# Fitting a minibinder to an Asgard DUF35 protein

The site on this target, a DUF35 domain-containing protein from the Asgard group, posed a mixed chemical problem. Its strands and proline-rich loops presented nonpolar side chains among polar and charged groups. A binder had to cover the oily surfaces while supplying partners for any polar groups it shielded from water.

Target sequence: MSGDFMKESASRCSECDRTVYPPRAFCPYCGPAIDAVYEVELGSEGVILSYTVSQMPPDGFEPPLVLSLVETSSGASILCHGEESVIDSLEIGLSVRIHKGEDGLFHFTLK

Starting sequence of the 73-residue helical minibinder: SEEEVDRLAEMLKAFNSIKDIKKEASKQPVEMLEKAYKKLEAEKDDPQAKLLAALVYDVYMKKKASGGGSSSG

In silico complex, binder last:
Amino acid sequence: MSGDFMKESASRCSECDRTVYPPRAFCPYCGPAIDAVYEVELGSEGVILSYTVSQMPPDGFEPPLVLSLVETSSGASILCHGEESVIDSLEIGLSVRIHKGEDGLFHFTLK
Amino acid sequence: SEEEVDRLAEMLKAFNSIKDIKKEASKQPVEMLEKAYKKLEAEKDDPQAKLLAALVYDVYMKKKASGGGSSSG
Repeated sequence: MSGDFMKESASRCSECDRTVYPPRAFCPYCGPAIDAVYEVELGSEGVILSYTVSQMPPDGFEPPLVLSLVETSSGASILCHGEESVIDSLEIGLSVRIHKGEDGLFHFTLK
Repeated sequence: SEEEVDRLAEMLKAFNSIKDIKKEASKQPVEMLEKAYKKLEAEKDDPQAKLLAALVYDVYMKKKASGGGSSSG
């Protein structure tokens, strides 16, 4: 077993083949009338699609707030929090690991 | 108006780029952004909503500072 136990699920629509997180009871693109959604594993690895660093985050976060949108191996896009130390390494297409922290948020780390 | 805020929050969750999220959020009035980030912060069962709220807050603060009046009445 790997030492990185992220057992999050996403939902995938058999009509449009899009994957979303968190898992939904219906496809947000096709609507609630279509019963085409099924569960898949979210994935614990992905690539950075885009990122930003906020110097004035809202309450509950410390500046600088490092956020990236990560496309996981399932195809879902999720927002992840990063450590300040990764700022100099950020680039679109960077491969990262994803885990869920004790705060309930997704975090990404460099491989 | 609550429905409009809900639709905005859900639409922003669907984008595949932070740049596009910020671009779409920037189209909205300051009051709509304020309501949206507060709604997203209040969603306890969606950890994605908390991070999205931080993005919307960044746009809200920048728009408030550069073009939206903080008050006009």

All structures and changes in binding came from computation, and none was measured. Each step applied one or two replacements to the current lead, the best binder design up to that point.

## 1. N16K + Y37W

The pair N16K + Y37W was predicted to improve binding. In a binder loop, lysine preserved the asparagine's hydrogen bond to target S77. In helix 3, tryptophan just reached target P58, whereas tyrosine had made no lasting contact. Elsewhere, binder P47 gained packing against target K100 and a backbone hydrogen bond with target F106. Neither replacement could be credited alone, and both were carried forward.

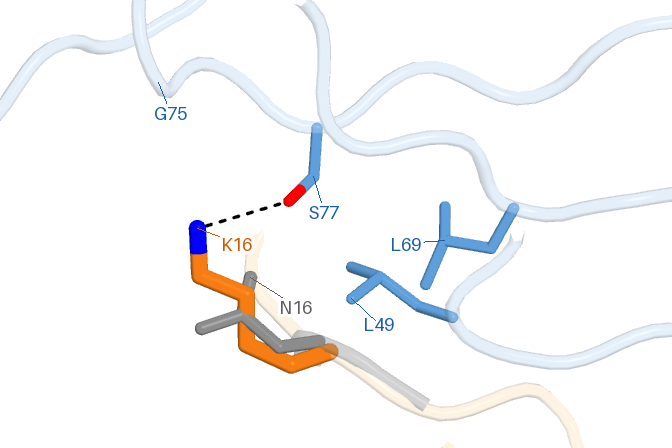
N16K beside target L49, L69, G75 and S77, with the old side chain gray, the new one orange and target residues blue. Only one of the repeated predictions is pictured each time, with dashes for its possible hydrogen bonds; the text counts only contacts that most of the models share.

## 2. M11R

M11R left predicted binding essentially unchanged and was not retained. Neither methionine nor arginine at this helix 1 position engaged the target steadily, which probably explained why the added charge mattered little.

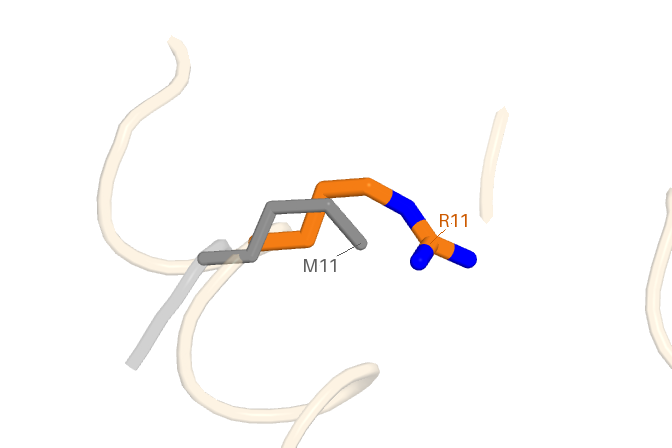
M11R, with no target residue near enough to be drawn.

## 3. K50W + Y57W

Together, K50W + Y57W were predicted to impair binding and were discarded. In helix 4, K50 had rested against target F61 and L105, but tryptophan kept only L105. Binder W57 still covered target P57 and P58 and added a hydrogen bond to the backbone of target M56. However, binder K16 and P47 lost their hydrogen bonds, suggesting that the larger rings disturbed the wider fit.

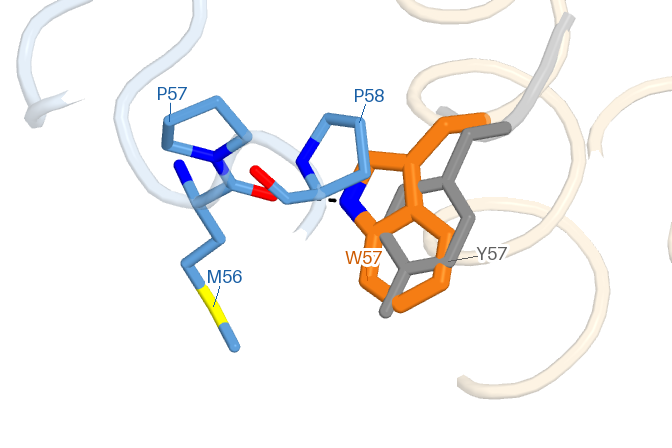
Y57W with target M56, P57 and P58.

## 4. A54M

A54M, also in helix 4, was predicted to impair binding. Alanine had sat against target P58, while methionine reached target F61, L65 and L67 instead. Nearby, binder L51 lost contact with target F61 and H81. The longer side chain apparently competed with its neighbour for space, and alanine stayed.

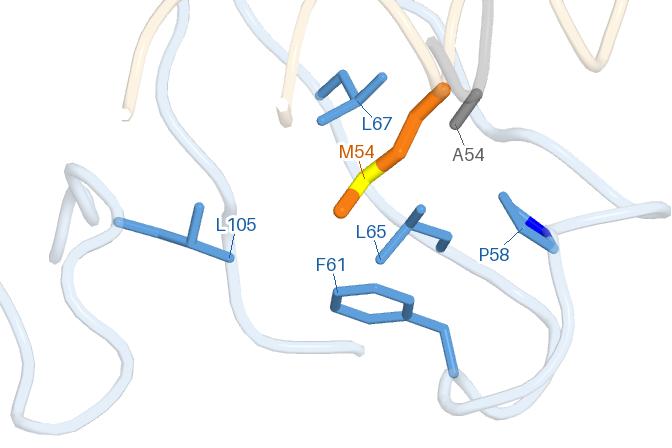
A54M among target P58, F61, L65, L67 and L105.

## 5. K16G + Q28Y

With K16G + Q28Y, predicted binding stayed about level, and the current lead stood. Glycine gave up the hydrogen bond to target S77 and only grazed target L49 and L69. Binder loop position 28 had no stable contact before or after. The S77 bond therefore seemed dispensable, at least in this pairing.

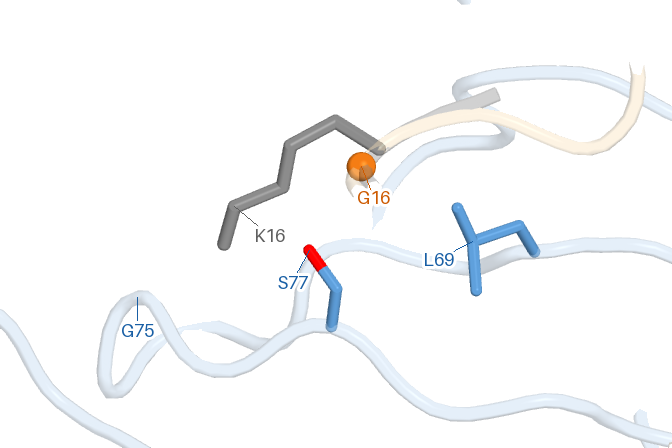
K16G near target L69, G75 and S77.

## 6. Q48K

The replacement Q48K was predicted to impair binding and was dropped. This helix 4 glutamine had lain against target L79 and hydrogen-bonded to its backbone. Lysine bonded to the backbone of target S77 instead, and binder P47 lost its bond to target F106. A longer, positively charged side chain probably suited this stretch of strand less well.

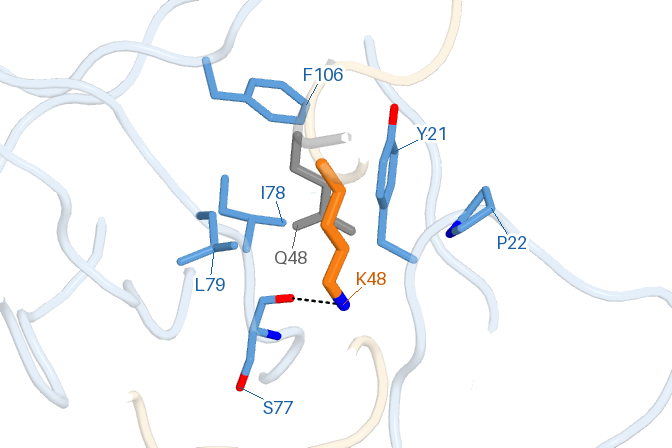
Q48K with target Y21, S77, I78, L79 and F106.

## 7. L51A

Shortening a helix 4 side chain through L51A was predicted to impair binding. Leucine had nestled among target F61, L67, L79, C80 and H81, whereas alanine reached only L79. A lone methyl group presumably left this largely hydrophobic patch underfilled. Leucine was kept.

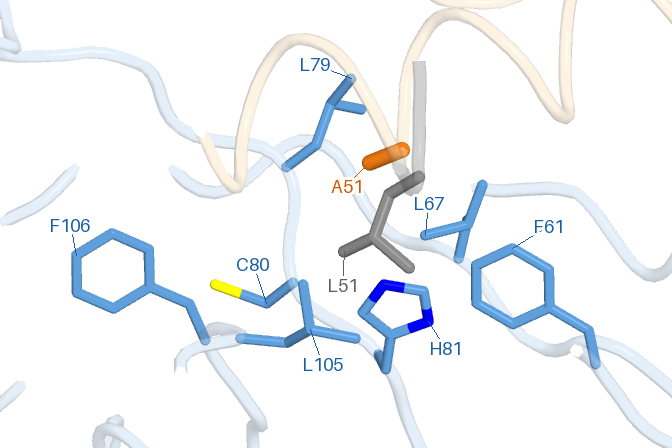
L51A among target F61, L67, L79, C80 and H81.

## 8. A54V + Y57I

A54V + Y57I was predicted to impair binding and was set aside. Valine kept alanine's contact with target P58 and added target F61 and L67, but isoleucine lost tyrosine's hold on target P57 and P58. Aromatic faces pack well against proline rings, so that loss was a plausible cause, although crowding by valine could also have contributed.

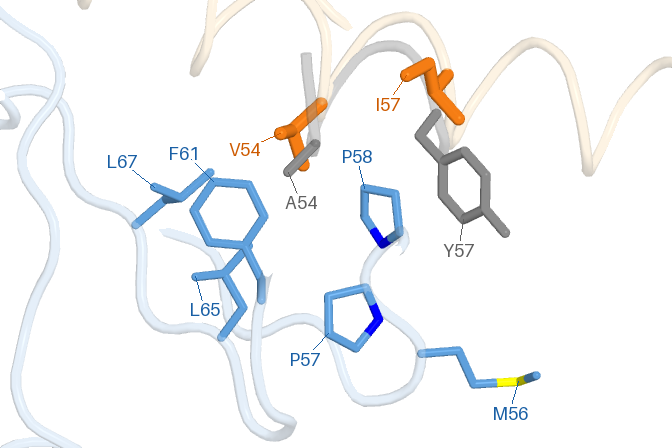
A54V + Y57I with target P57, P58, F61 and L67.

## 9. I18M + K50E

The combination I18M + K50E was predicted to impair binding. In helix 2, methionine preserved isoleucine's backbone hydrogen bond to target S50 and its strand packing. It also reached target L67, which binder L55 ceased to touch. Glutamate, like lysine, lay against target F61 and L105. These contacts did not clearly explain the result, and neither replacement was kept.

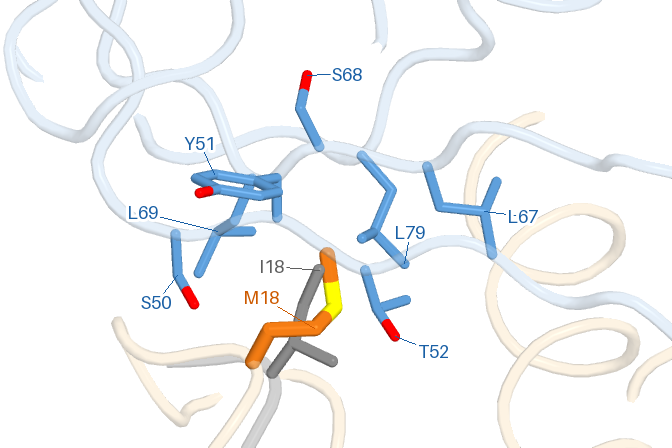
I18M beside target S50, Y51, T52, L67 and L79.

## 10. Q48D + D58P

Q48D + D58P made little difference to predicted binding, so the current lead remained. Aspartate retained the hydrogen bond to the target L79 backbone and shifted its packing to target Y21, I78 and F106. Further along helix 4, proline exchanged a faint contact with target S54 for one with target M56. Binder P47 lost its backbone bond, perhaps offset by new contacts from binder E10 and K13.

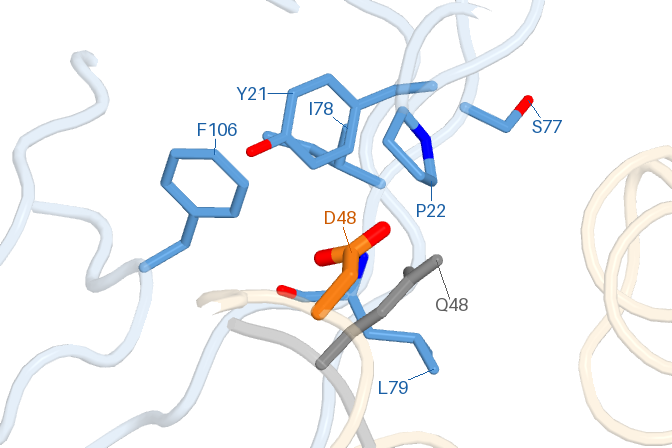
Q48D with target Y21, I78, L79 and F106.

## 11. K16M

On its own, K16M was predicted to impair binding and was rejected. Methionine leaned on target S77 without lysine's hydrogen bond, while binder P47 and L51 lost contacts. Since glycine had been tolerated in step 5, the missing S77 bond seemed an incomplete explanation. Placing a bulky nonpolar group against the serine may have added a cost.

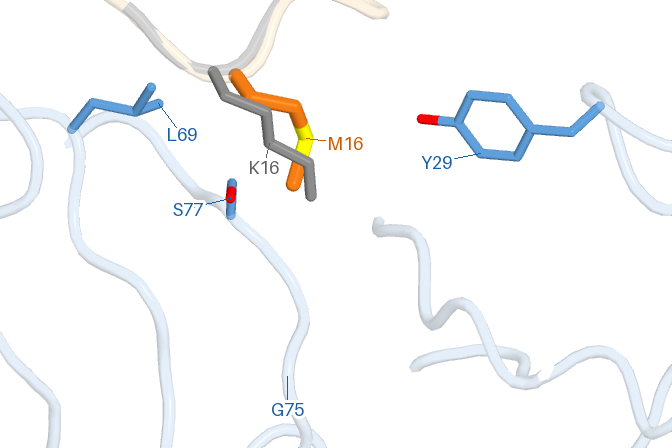
K16M near target Y29, L69, G75 and S77.

## 12. K22P

In helix 2, K22P was predicted to impair binding. Lysine had only brushed target T52, and proline made no persistent contact, yet binder P47 also disengaged from target K100 and F106. Proline lacks the amide hydrogen used in helical hydrogen bonding, so a backbone distortion may have spread across the interface. Lysine stayed.

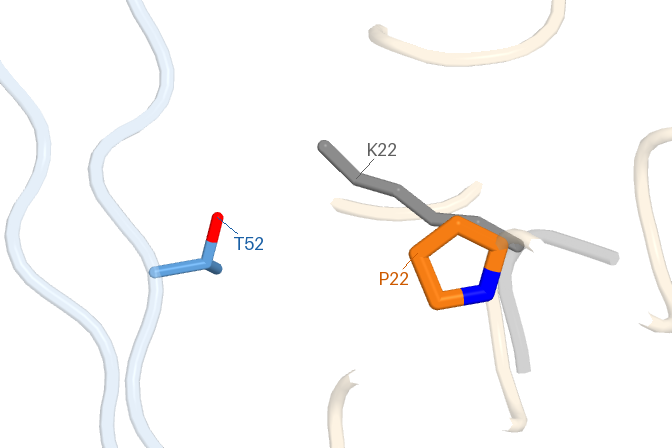
K22P beside target T52.

## 13. E41R + L51V

E41R + L51V was predicted to impair binding severely and was abandoned. Binder E41, in helix 3, had skimmed target P58 and D59, while binder L51 had filled the patch around target L79. The variant could not be placed reliably on the target, leaving its contacts unknown. Shortening the leucine was a likely cause, given step 7, but arginine could not be ruled out.

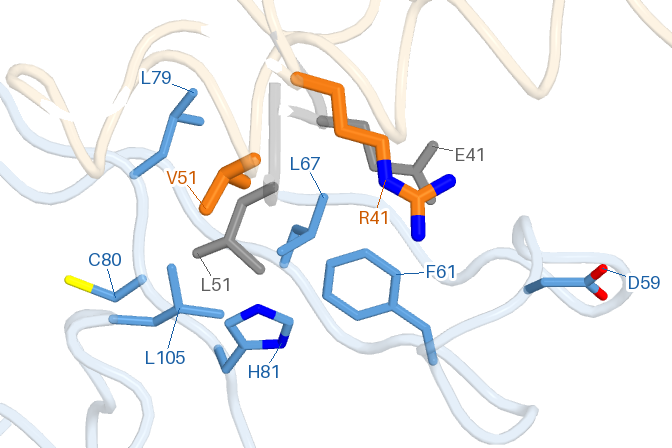
E41R + L51V with target D59, F61, L67 and L79.

## 14. E41F + S72G

Made together, E41F + S72G were predicted to improve binding, and both entered the current lead. Glutamate had hovered near target P58 and the similarly charged D59, whereas phenylalanine settled against target P58 and F61. Binder position 72, in the terminal loop, had no regular contact in either form. Ring packing was thus the likelier explanation, although E41F was never tested alone.

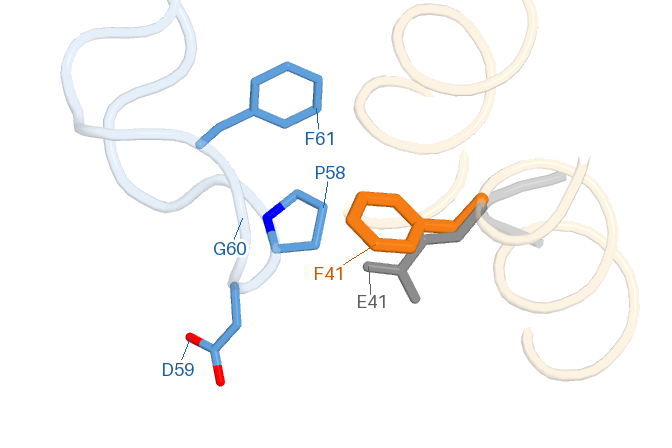
E41F beside target P58, D59, G60 and F61.

## 15. A14L

The single replacement A14L was predicted to improve binding greatly and was carried forward. Alanine in helix 1 had made no sustained contact, but leucine reached target V20, R24 and P28. Binder E10 also gained a backbone hydrogen bond to target R24. Leucine probably buried unused nonpolar surface, which can include arginine's hydrocarbon stem, while steadying the adjacent polar contact.

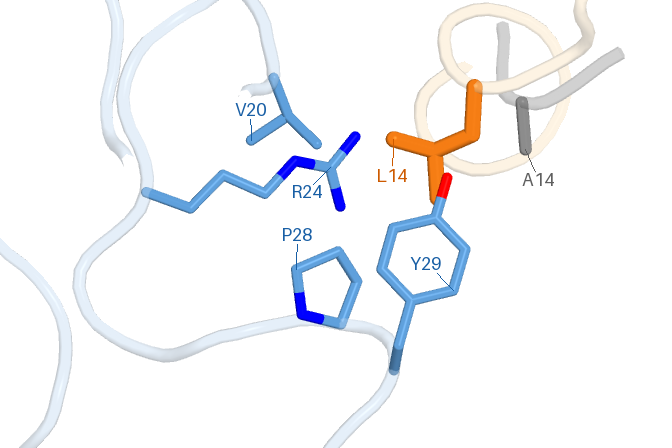
A14L among target V20, R24, P28 and Y29.

## 16. E10I + D46L

E10I + D46L was predicted to impair binding and was not adopted. In helix 1, isoleucine still touched target R24 but lost glutamate's salt bridge and the backbone hydrogen bond. At binder loop position 46, leucine lost aspartate's glancing contacts with target Y21 and P22. Binder L14 also slipped from target V20 and R24 toward Y29. Removing the charge pair may have unseated this region, though its effect was not isolated.

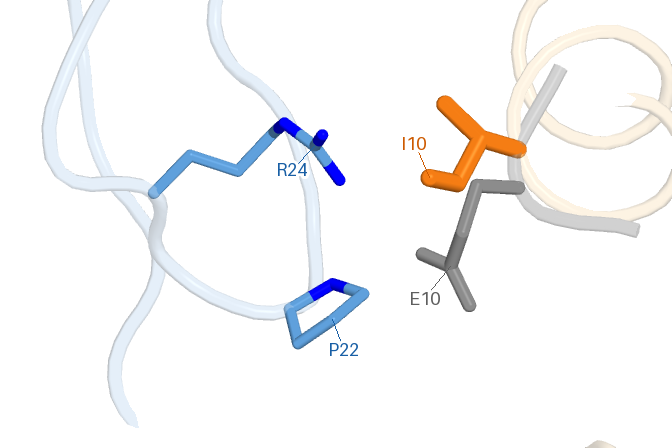
E10I with target P22 and R24.

## 17. E10N + P47Y

The pair E10N + P47Y was predicted to impair binding sharply and was discarded. Neutral asparagine lost the salt bridge and scarcely met target R24. The binder's loop proline had fitted against target Y21, K100, L105 and F106, bonding backbone to backbone with F106. Tyrosine touched only target G104 and L105. Disrupting both regions probably explained the large effect, but their shares could not be separated.

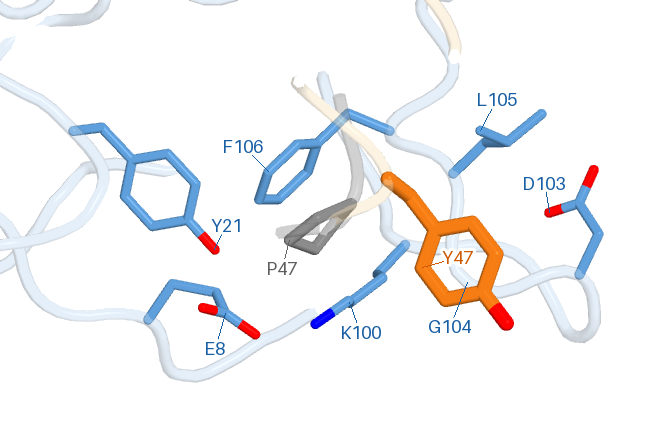
P47Y among target Y21, K100, G104, L105 and F106.

## The resulting design

The best design came from step 15 and carried A14L + N16K + Y37W + E41F + S72G. It was predicted to bind far better than the starting design, and its interface was modelled with confidence.

Final sequence: SEEEVDRLAEMLKLFKSIKDIKKEASKQPVEMLEKAWKKLFAEKDDPQAKLLAALVYDVYMKKKASGGGSSGG

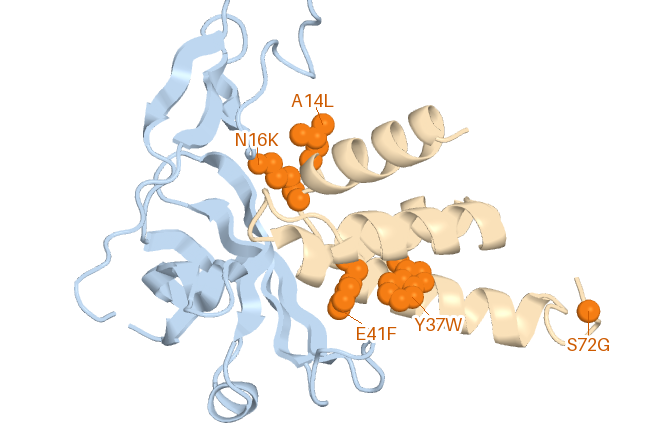
The final complex, with the target pale blue, the binder pale orange and side chains that differ from the start as orange spheres.

## What the target asked of a binder

The predictions favored a hydrophobic centre, with binder L51 filling the patch around target F61, L67 and L79, supported by binder I18, L52 and L55. The clearest single gain came from leucine at binder position 14. The preferred design also set aromatic rings at binder positions 37, 41 and 57 against the target's P58 loop, although their individual contributions remained unresolved.

Around this centre, the models favored an acidic binder residue 10 opposite target R24, proline at binder position 47, and a binder residue 48 able to hydrogen-bond to the target L79 backbone. The evidence for positions 10 and 47 came only from paired replacements.

Within the binder, the predictions argued against shrinking L51, introducing proline at 22 or lysine at 48, and placing methionine at 16 or 54. Added hydrophobic bulk appeared most useful where it reached uncovered target surface without displacing a well-packed neighbour.